# Substitutions in a minibinder against a recombinase catalytic domain

The target was a resolvase/invertase-type recombinase catalytic domain-containing protein from Gammaproteobacteria.

Target sequence: MALIGYARVSTQEQDLEAQVAALERHGCEKMFSGKQSGNSLDNVKKLDDLLDYIREGDVVCVTKLDRLGRSLKGIMTAIDGIHSKGAALTTLDGVINSADDSPFGNA

Starting binder: MSEPARLAMRLARKKYGEEYANLELLRMRPAEYDGIRIYQLRFRDKNGRLVILILFIDKNGEPYVTARRFSYRYVQ

Co-folded model of the target and the binder:
């Protein structure tokens, strides 16, 4: 089992640094990151890279749900992709945790 | 069984198949994100394996479900 961080900014690089720091404090050993742009290709490539990397038993961590997409449908597509690999999703704000048991110590 | 759990199971049965038809509810945890209601549901299937359903209900009341299954028995 590996904790894999996924970070995405909307418009500001300082948001990316804060997200990465929070995910590292949580214990993520591998980090996938990118920036949001008017060209959505960069976002798609980074999520596809994450999906190619993860495997059964891994836990994907994000700071908040909207890091996965701009709409509920997009967020659901990302979560379905993660789950189809046999991996879990955890949000640091505690809203989602699809792991078998969540390590105590998240905020 | 609670109404969110029954709804989630019905949607999962439709989306993923009959293996989601007769699950035993172990735990339900409500949450909310930006006006979207979320129910995290943990079930045991007929073989003793954990099944997690997450039910989302958007601002218009439209429900969505995603599921994670486990390959080992959950005996806790």
């Amino acid at each position: 089992m590996a904790l894999i961080g996924y970070a995405r900014v909307s418009t500001q690089e300082q948001d990316l640094e804060a997200q990465v720091a929070a995910l590292e404090r949580h214990g993520c050993e591998k980090m996938f990151s990118g920036k949001q742009s008017g060209n959505s290709l960069d976002n798609v490539k980074k999520l596809d890279d994450l999906l190619d990397y993860i495997r059964e038993g891994d836990v994907v961590c994000v700071t908040k749900l909207d890091r996965l997409g701009r709409s509920l449908k997009g967020i659901m597509t990302a979560i379905d992709g993660i789950h189809s690999k046999g991996a879990a999703l955890t949000t640091l704000d505690g809203v989602i945790n699809s792991a078998d048991d969540s390590p105590f110590g998240n905020a | 069984m609670s109404e969110p759990a029954r709804l989630a199971m019905r949607l999962a049965r439709k989306k993923y198949g009959e293996e989601y038809a007769n699950l035993e509810l172990l735990r339900m945890r409500p949450a909310e994100y930006d006006g979207i209601r979320i129910y995290q549901l943990r079930f045991r299937d007929k073989n003793g394996r954990l099944v997690i359903l997450i039910l989302f209900i958007d601002k218009n009341g439209e429900p969505y479900v995603t599921a994670r299954r486990f390959s080992y028995r959950y005996v806790q």

All structures and binding effects described here were computed, not measured.

## The binder's sheet and the target helix around D80

In the first trial, predicted binding deteriorated after Q40→E/T66→Y. On the binder's second strand, Q40 had hydrogen-bonded to the backbone of target N97, which glutamate only grazed. On the fourth strand, T66 had packed against target M76, I79 and H83 and hydrogen-bonded to D80 and H83. Tyrosine merely rested on M76 and D80.

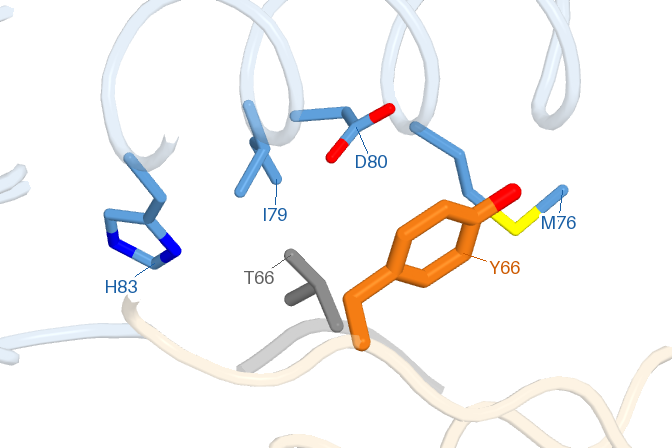
T66→Y beside target M76, I79, D80 and H83, with the old side chain gray, the new one orange and target residues blue. Each close-up shows one of several predicted models, with close polar atoms joined by dashes; some don't hold up in repeat predictions, and the text doesn't count them.

R29→W/V65→Y gave a worse predicted binder. On the first strand, tryptophan lost arginine's hydrogen bond to the backbone of target G94 and found no stable contact, while binder position 65 still only brushed target M76. The salt bridge from binder K15 and the hydrogen bond from binder Y16, both to target D80, also disappeared. Neither substitution could be blamed separately.

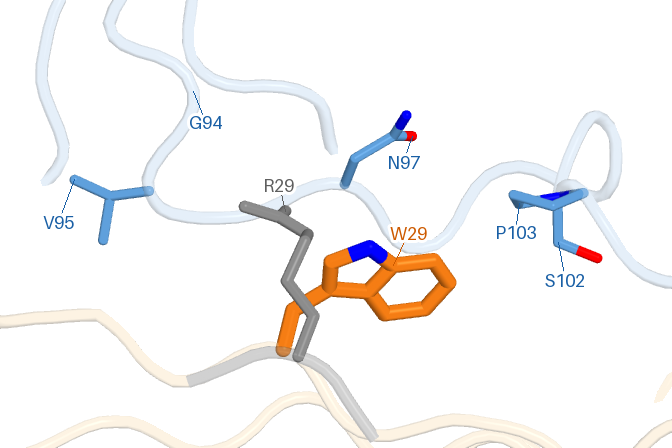
R29→W with target G94, V95 and N97.

The variant carrying only T66→Y was modelled to associate far less readily than the running best, still the starting design. Tyrosine again gave up threonine's hydrogen bonds and its packing on target I79 and H83, and binder K15 and Y16 let go of target D80. The ring was probably too bulky to sit against this helix without disturbing its neighbours.

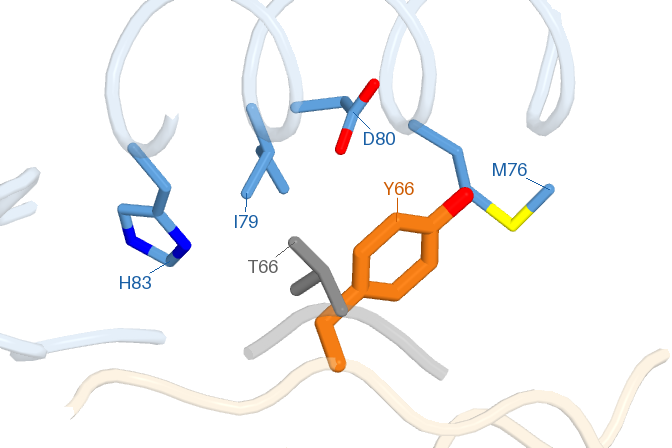
T66→Y with target M76, I79, D80 and H83.

Against the running best, Q40→Y was predicted to leave a poorer binder. Tyrosine kept the hydrogen bond to the backbone of target N97 and added one to that of D100. However, binder R29, Y33 and I52 lost contacts with target G94, D66 and S98, respectively, suggesting that fitting in the ring cost more than its new bond returned.

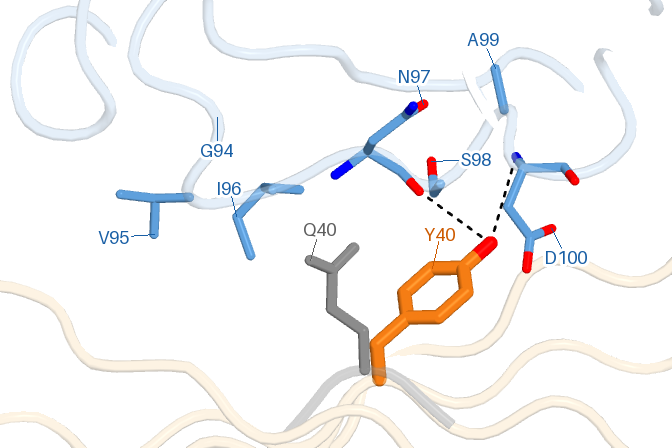
Q40→Y beside the target loop from G94 to D100.

## The hydrophobic patch and its rim

When F56→I was introduced, the computed verdict was essentially no change. On the third strand, phenylalanine had packed against target L72, M76, I79 and I96. Isoleucine reached only L72 and M76, but this smaller nonpolar contact apparently sufficed.

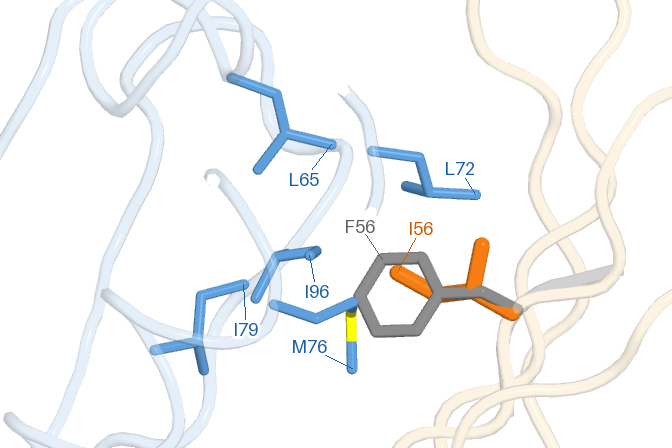
F56→I with target L72, M76, I79 and I96.

Predicted binding after E32→M remained comparable. Both side chains at this first-strand position only skimmed target V95, so exchanging a charge for a hydrophobic group probably had little to act on.

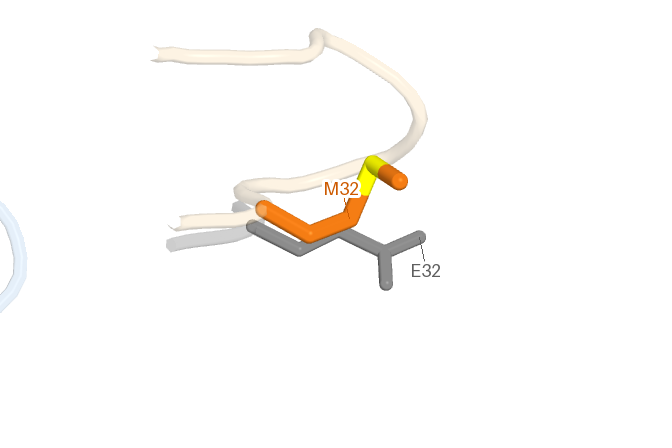
E32→M, with no target residue near enough to be drawn.

Y33→W/F56→K produced a far worse predicted binder. On the first strand, Y33 had packed against target L65, D66 and V95 and hydrogen-bonded to D66. The variant could not be placed reliably on the target, so its new contacts were unknown. Burying lysine's charge in the nonpolar site of binder F56 was a plausible cause, although the larger tryptophan may have contributed.

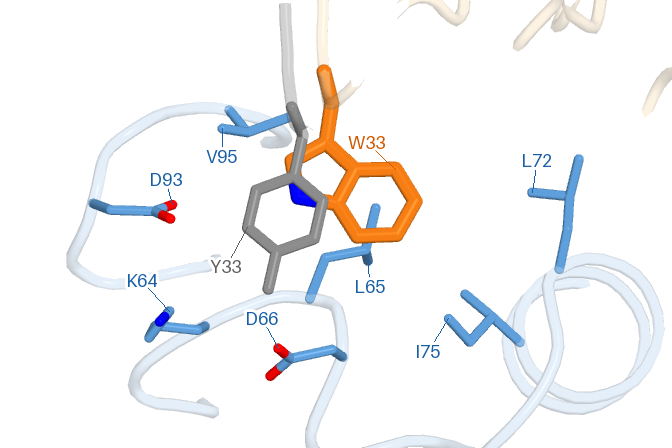
Y33→W with target K64, L65, D66 and V95.

## Target H83 and the loop around D100

The T66→M/R68→L variant was expected to associate less readily than the running best. Methionine packed on target M76, I79 and D80 but lacked threonine's hydrogen bonds. On the same strand, R68 had lain against target H83, A87 and A88 and hydrogen-bonded to the backbone of G86 and S98; leucine only packed on H83 and S98. The binder shifted, gaining polar contacts with target D101 while K15 and Y16 lost theirs with target D80.

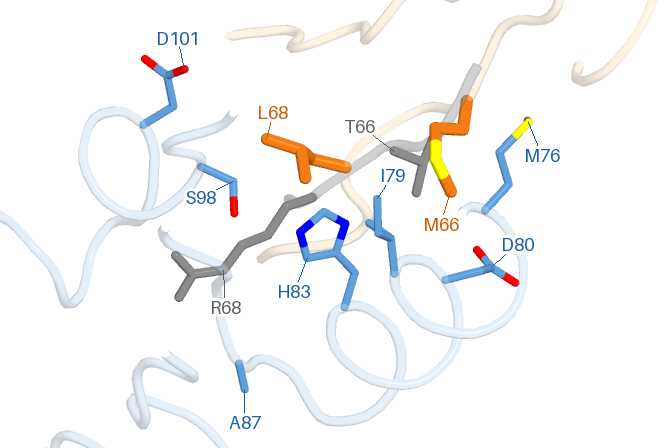
T66→M/R68→L with target M76, I79, D80, H83 and S98.

Relative to the running best, R42→K/R68→E left predicted binding about unchanged. On the second strand, R42 had hydrogen-bonded to the backbone of target A99 and D100, whereas lysine only grazed D101. Glutamate kept the packing on target H83 and A88 without arginine's hydrogen bonds. The binder shifted, and new contacts, including a salt bridge from its R29 to target D100, may have compensated.

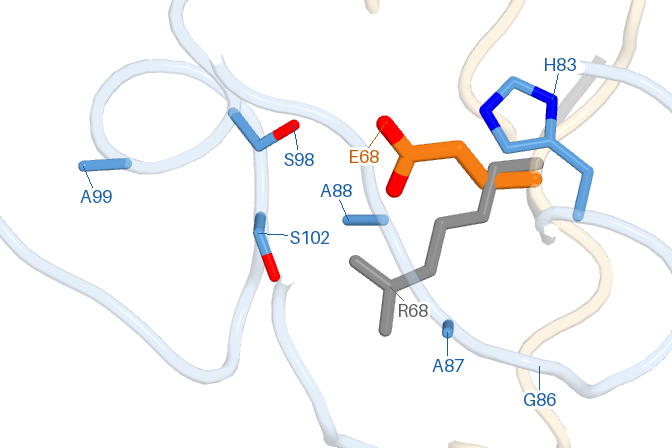
R68→E with target H83, G86, A88 and S98.

## Aromatic and basic residues across the interface

With Y33→F, the modelled verdict was no real change. Removing the hydroxyl abolished the hydrogen bond to target D66, and the contact with V95 also went, but the ring still packed on L65 and D66. That hydrogen bond therefore appeared dispensable.

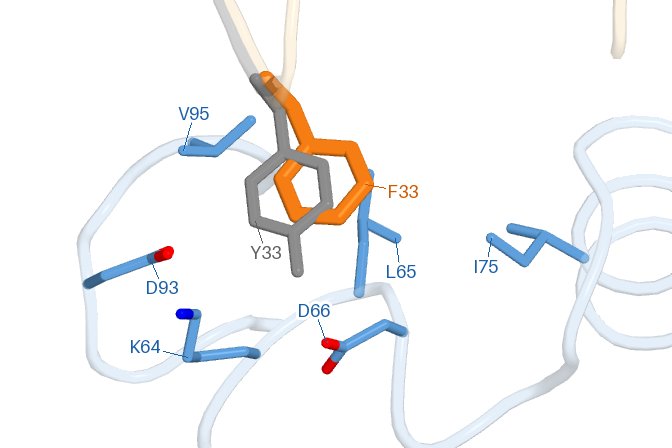
Y33→F with target L65, D66 and V95.

Computed binding also remained comparable after F56→L. Like isoleucine, leucine held target L72 and M76 without reaching I79 or I96, and binder I38 gained contact with target V95. Position 56 evidently did not need to be aromatic.

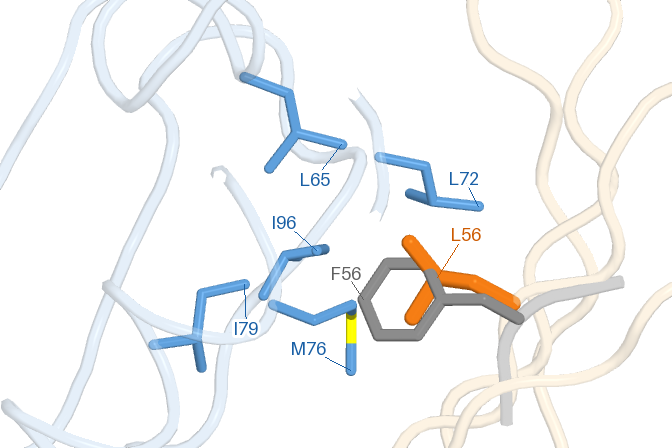
F56→L with target L72, M76, I79 and I96.

K15→R/R68→K brought no appreciable change in predicted binding. On the binder's first helix, arginine preserved the salt bridge to target D80. Lysine at 68 still lay along target H83, A87 and A88 and hydrogen-bonded to the backbone of G86, though not S98. Both substitutions conserved the charge and much of the contact pattern.

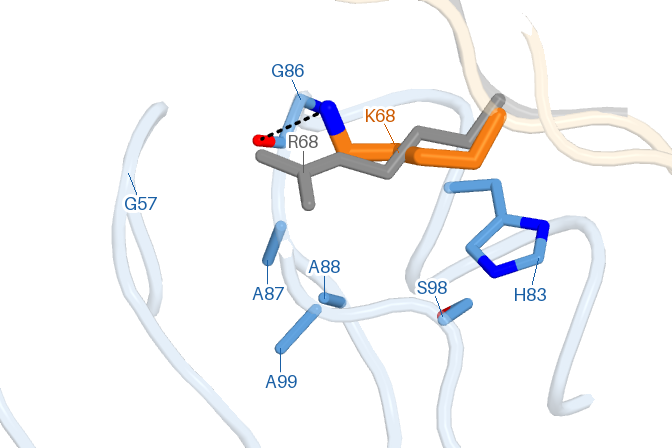
R68→K with target H83, G86, A87 and A88.

The R42→K/L50→F variant was modelled to associate about as readily as the running best. Lysine replaced arginine's hydrogen bonds with a salt bridge to target D100 and a hydrogen bond to the backbone of S102. On the third strand, phenylalanine packed on target D101, where leucine had only brushed D100. Binder R68 lost contacts with target G86 and A87, so gains and losses may have cancelled.

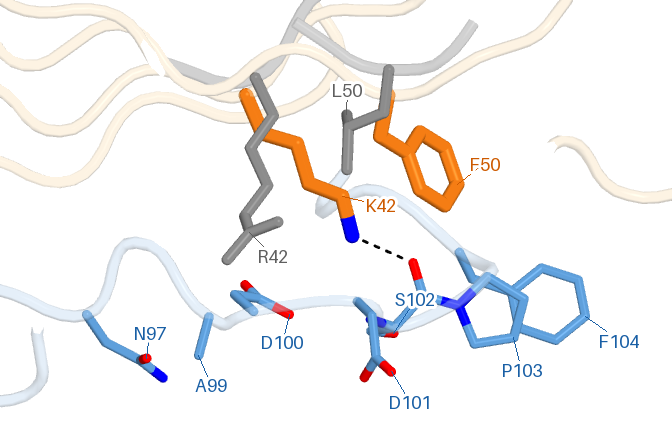
R42→K/L50→F beside the target loop from A99 to F104.

## The third and fourth strands against the target helix

Against the running best, R68→H was predicted to give a better binder. Histidine lost arginine's backbone hydrogen bonds but packed on target G86 and S98 as well as H83, A87 and A88. Binder R42 gained a salt bridge to target D101, and binder F70 packed on target A99. The compact ring may have fitted this site more snugly than the flexible side chains tried there. This variant became the running best.

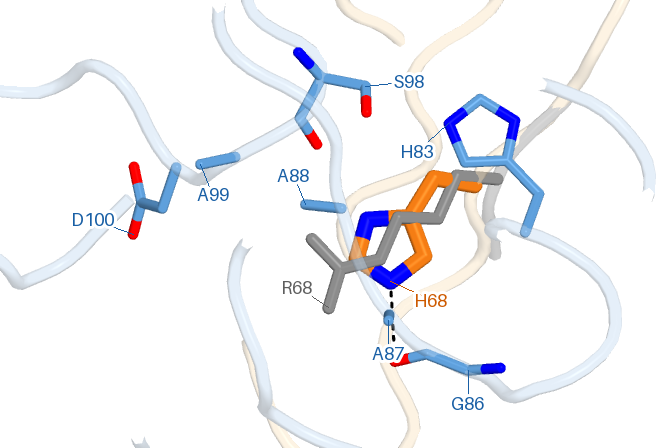
R68→H with target H83, G86, A87, A88 and S98.

When F56→Q was introduced on that background, the predicted verdict was severe impairment. Phenylalanine had contacted target L72, M76 and I96, but glutamine kept only M76, and binder T66 lost its hydrogen bonds to target D80 and H83. Since the similarly sized leucine and isoleucine had been tolerated, polarity was the likely problem.

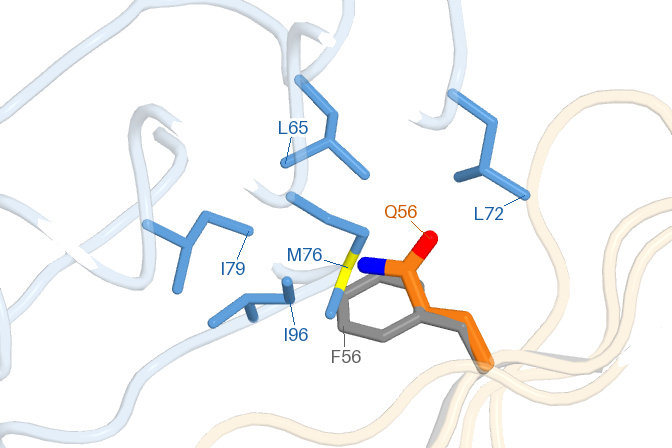
F56→Q with target L72, M76, I79 and I96.

Modelled binding deteriorated sharply after A67→H/V75→M. Binder position 67, on the fourth strand, kept its backbone hydrogen bond to target H83, and loop position 75 made no lasting target contact before or after. Binder T66 stopped packing on target H83, and binder L50 and F70 on target D100. The damage seemed indirect and could not be assigned to either substitution.

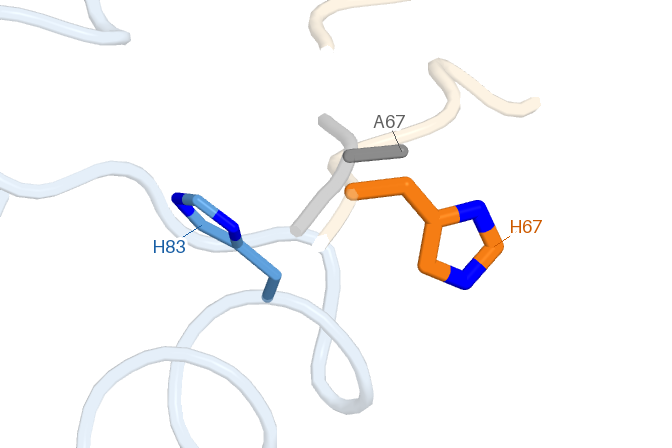
A67→H with target H83.

T66→V/V75→F yielded a better predicted binder. Valine, similar in shape to threonine but nonpolar, kept the packing on target M76 and I79 while giving up the hydrogen bonds to D80 and H83. F75 made no stable target contact, though nearby binder Y74 now packed on target D100. A small branched side chain plausibly suited position 66 better than the larger tyrosine or methionine, but no trial separated valine's effect from phenylalanine's. Both were carried forward into the new running best.

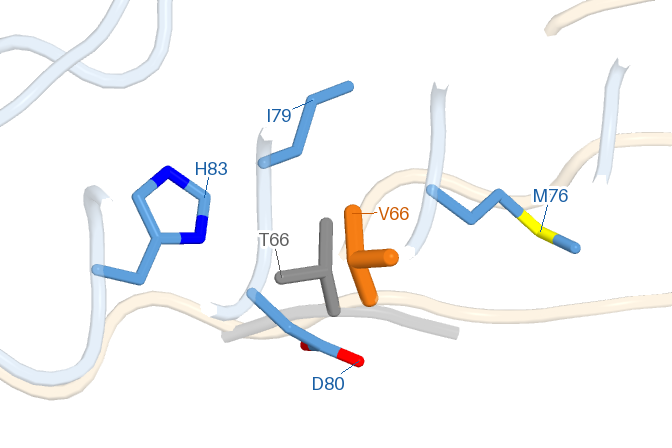
T66→V with target M76, I79, D80 and H83.

The A67→E variant was expected to associate less readily than the running best and was not kept. Its backbone hydrogen bond to target H83 survived, and no contacts were lost; binder R29 and V66 even gained some. The contacts did not explain the decline.

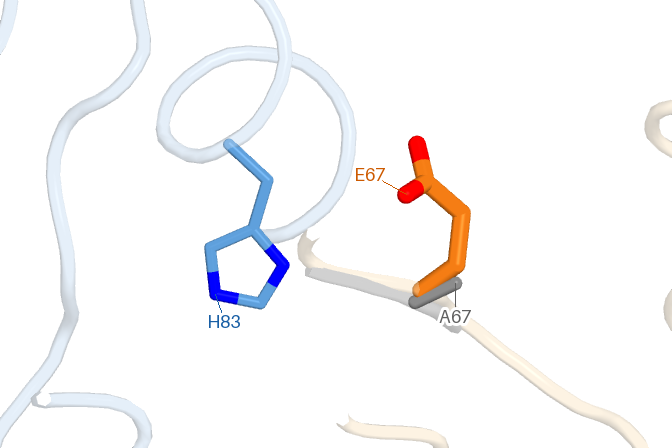
A67→E with target H83.

## What this target wants from a binder

The best design overall carried T66→V/R68→H/V75→F. It was predicted to bind far better than the starting design, with a confidently modelled interface.

Final binder: MSEPARLAMRLARKKYGEEYANLELLRMRPAEYDGIRIYQLRFRDKNGRLVILILFIDKNGEPYVVAHRFSYRYFQ

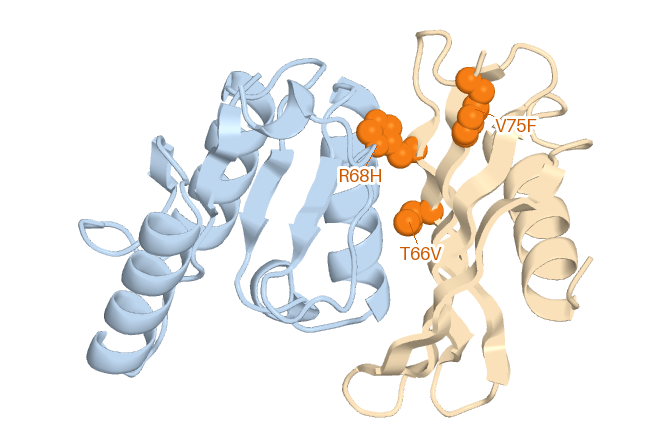
The whole final complex, with the target pale blue, the binder pale orange and the side chains that differ from the start as orange spheres.

The predictions favored nonpolar cover for target L72, M76, I79 and I96, supplied by binder I36, I54, F56, Y64 and V66. Position 56 accepted phenylalanine, leucine or isoleucine, but not polar glutamine. At 66 they favored a small branched residue, with the caveat that valine was only tested alongside F75. At 68 they favored histidine, which in the final model packed on target H83 and A88 and hydrogen-bonded to the backbone of S98.

Around this core, the favored design held target D80 with binder K15 and Y16, the backbone of target N97 with binder Q40, and target D101 with binder R42, while the binder's aromatic loop residues met target D100. Either tyrosine or phenylalanine served at binder position 33, against target L65 and D66.

The predictions argued against tyrosine at 40 or 66, against polar or charged residues at 56, and against replacing A67, since both variants that did so fared worse. They gave no consistent reward for extra hydrogen bonds: both improving trials gave some up while keeping or extending nearby packing.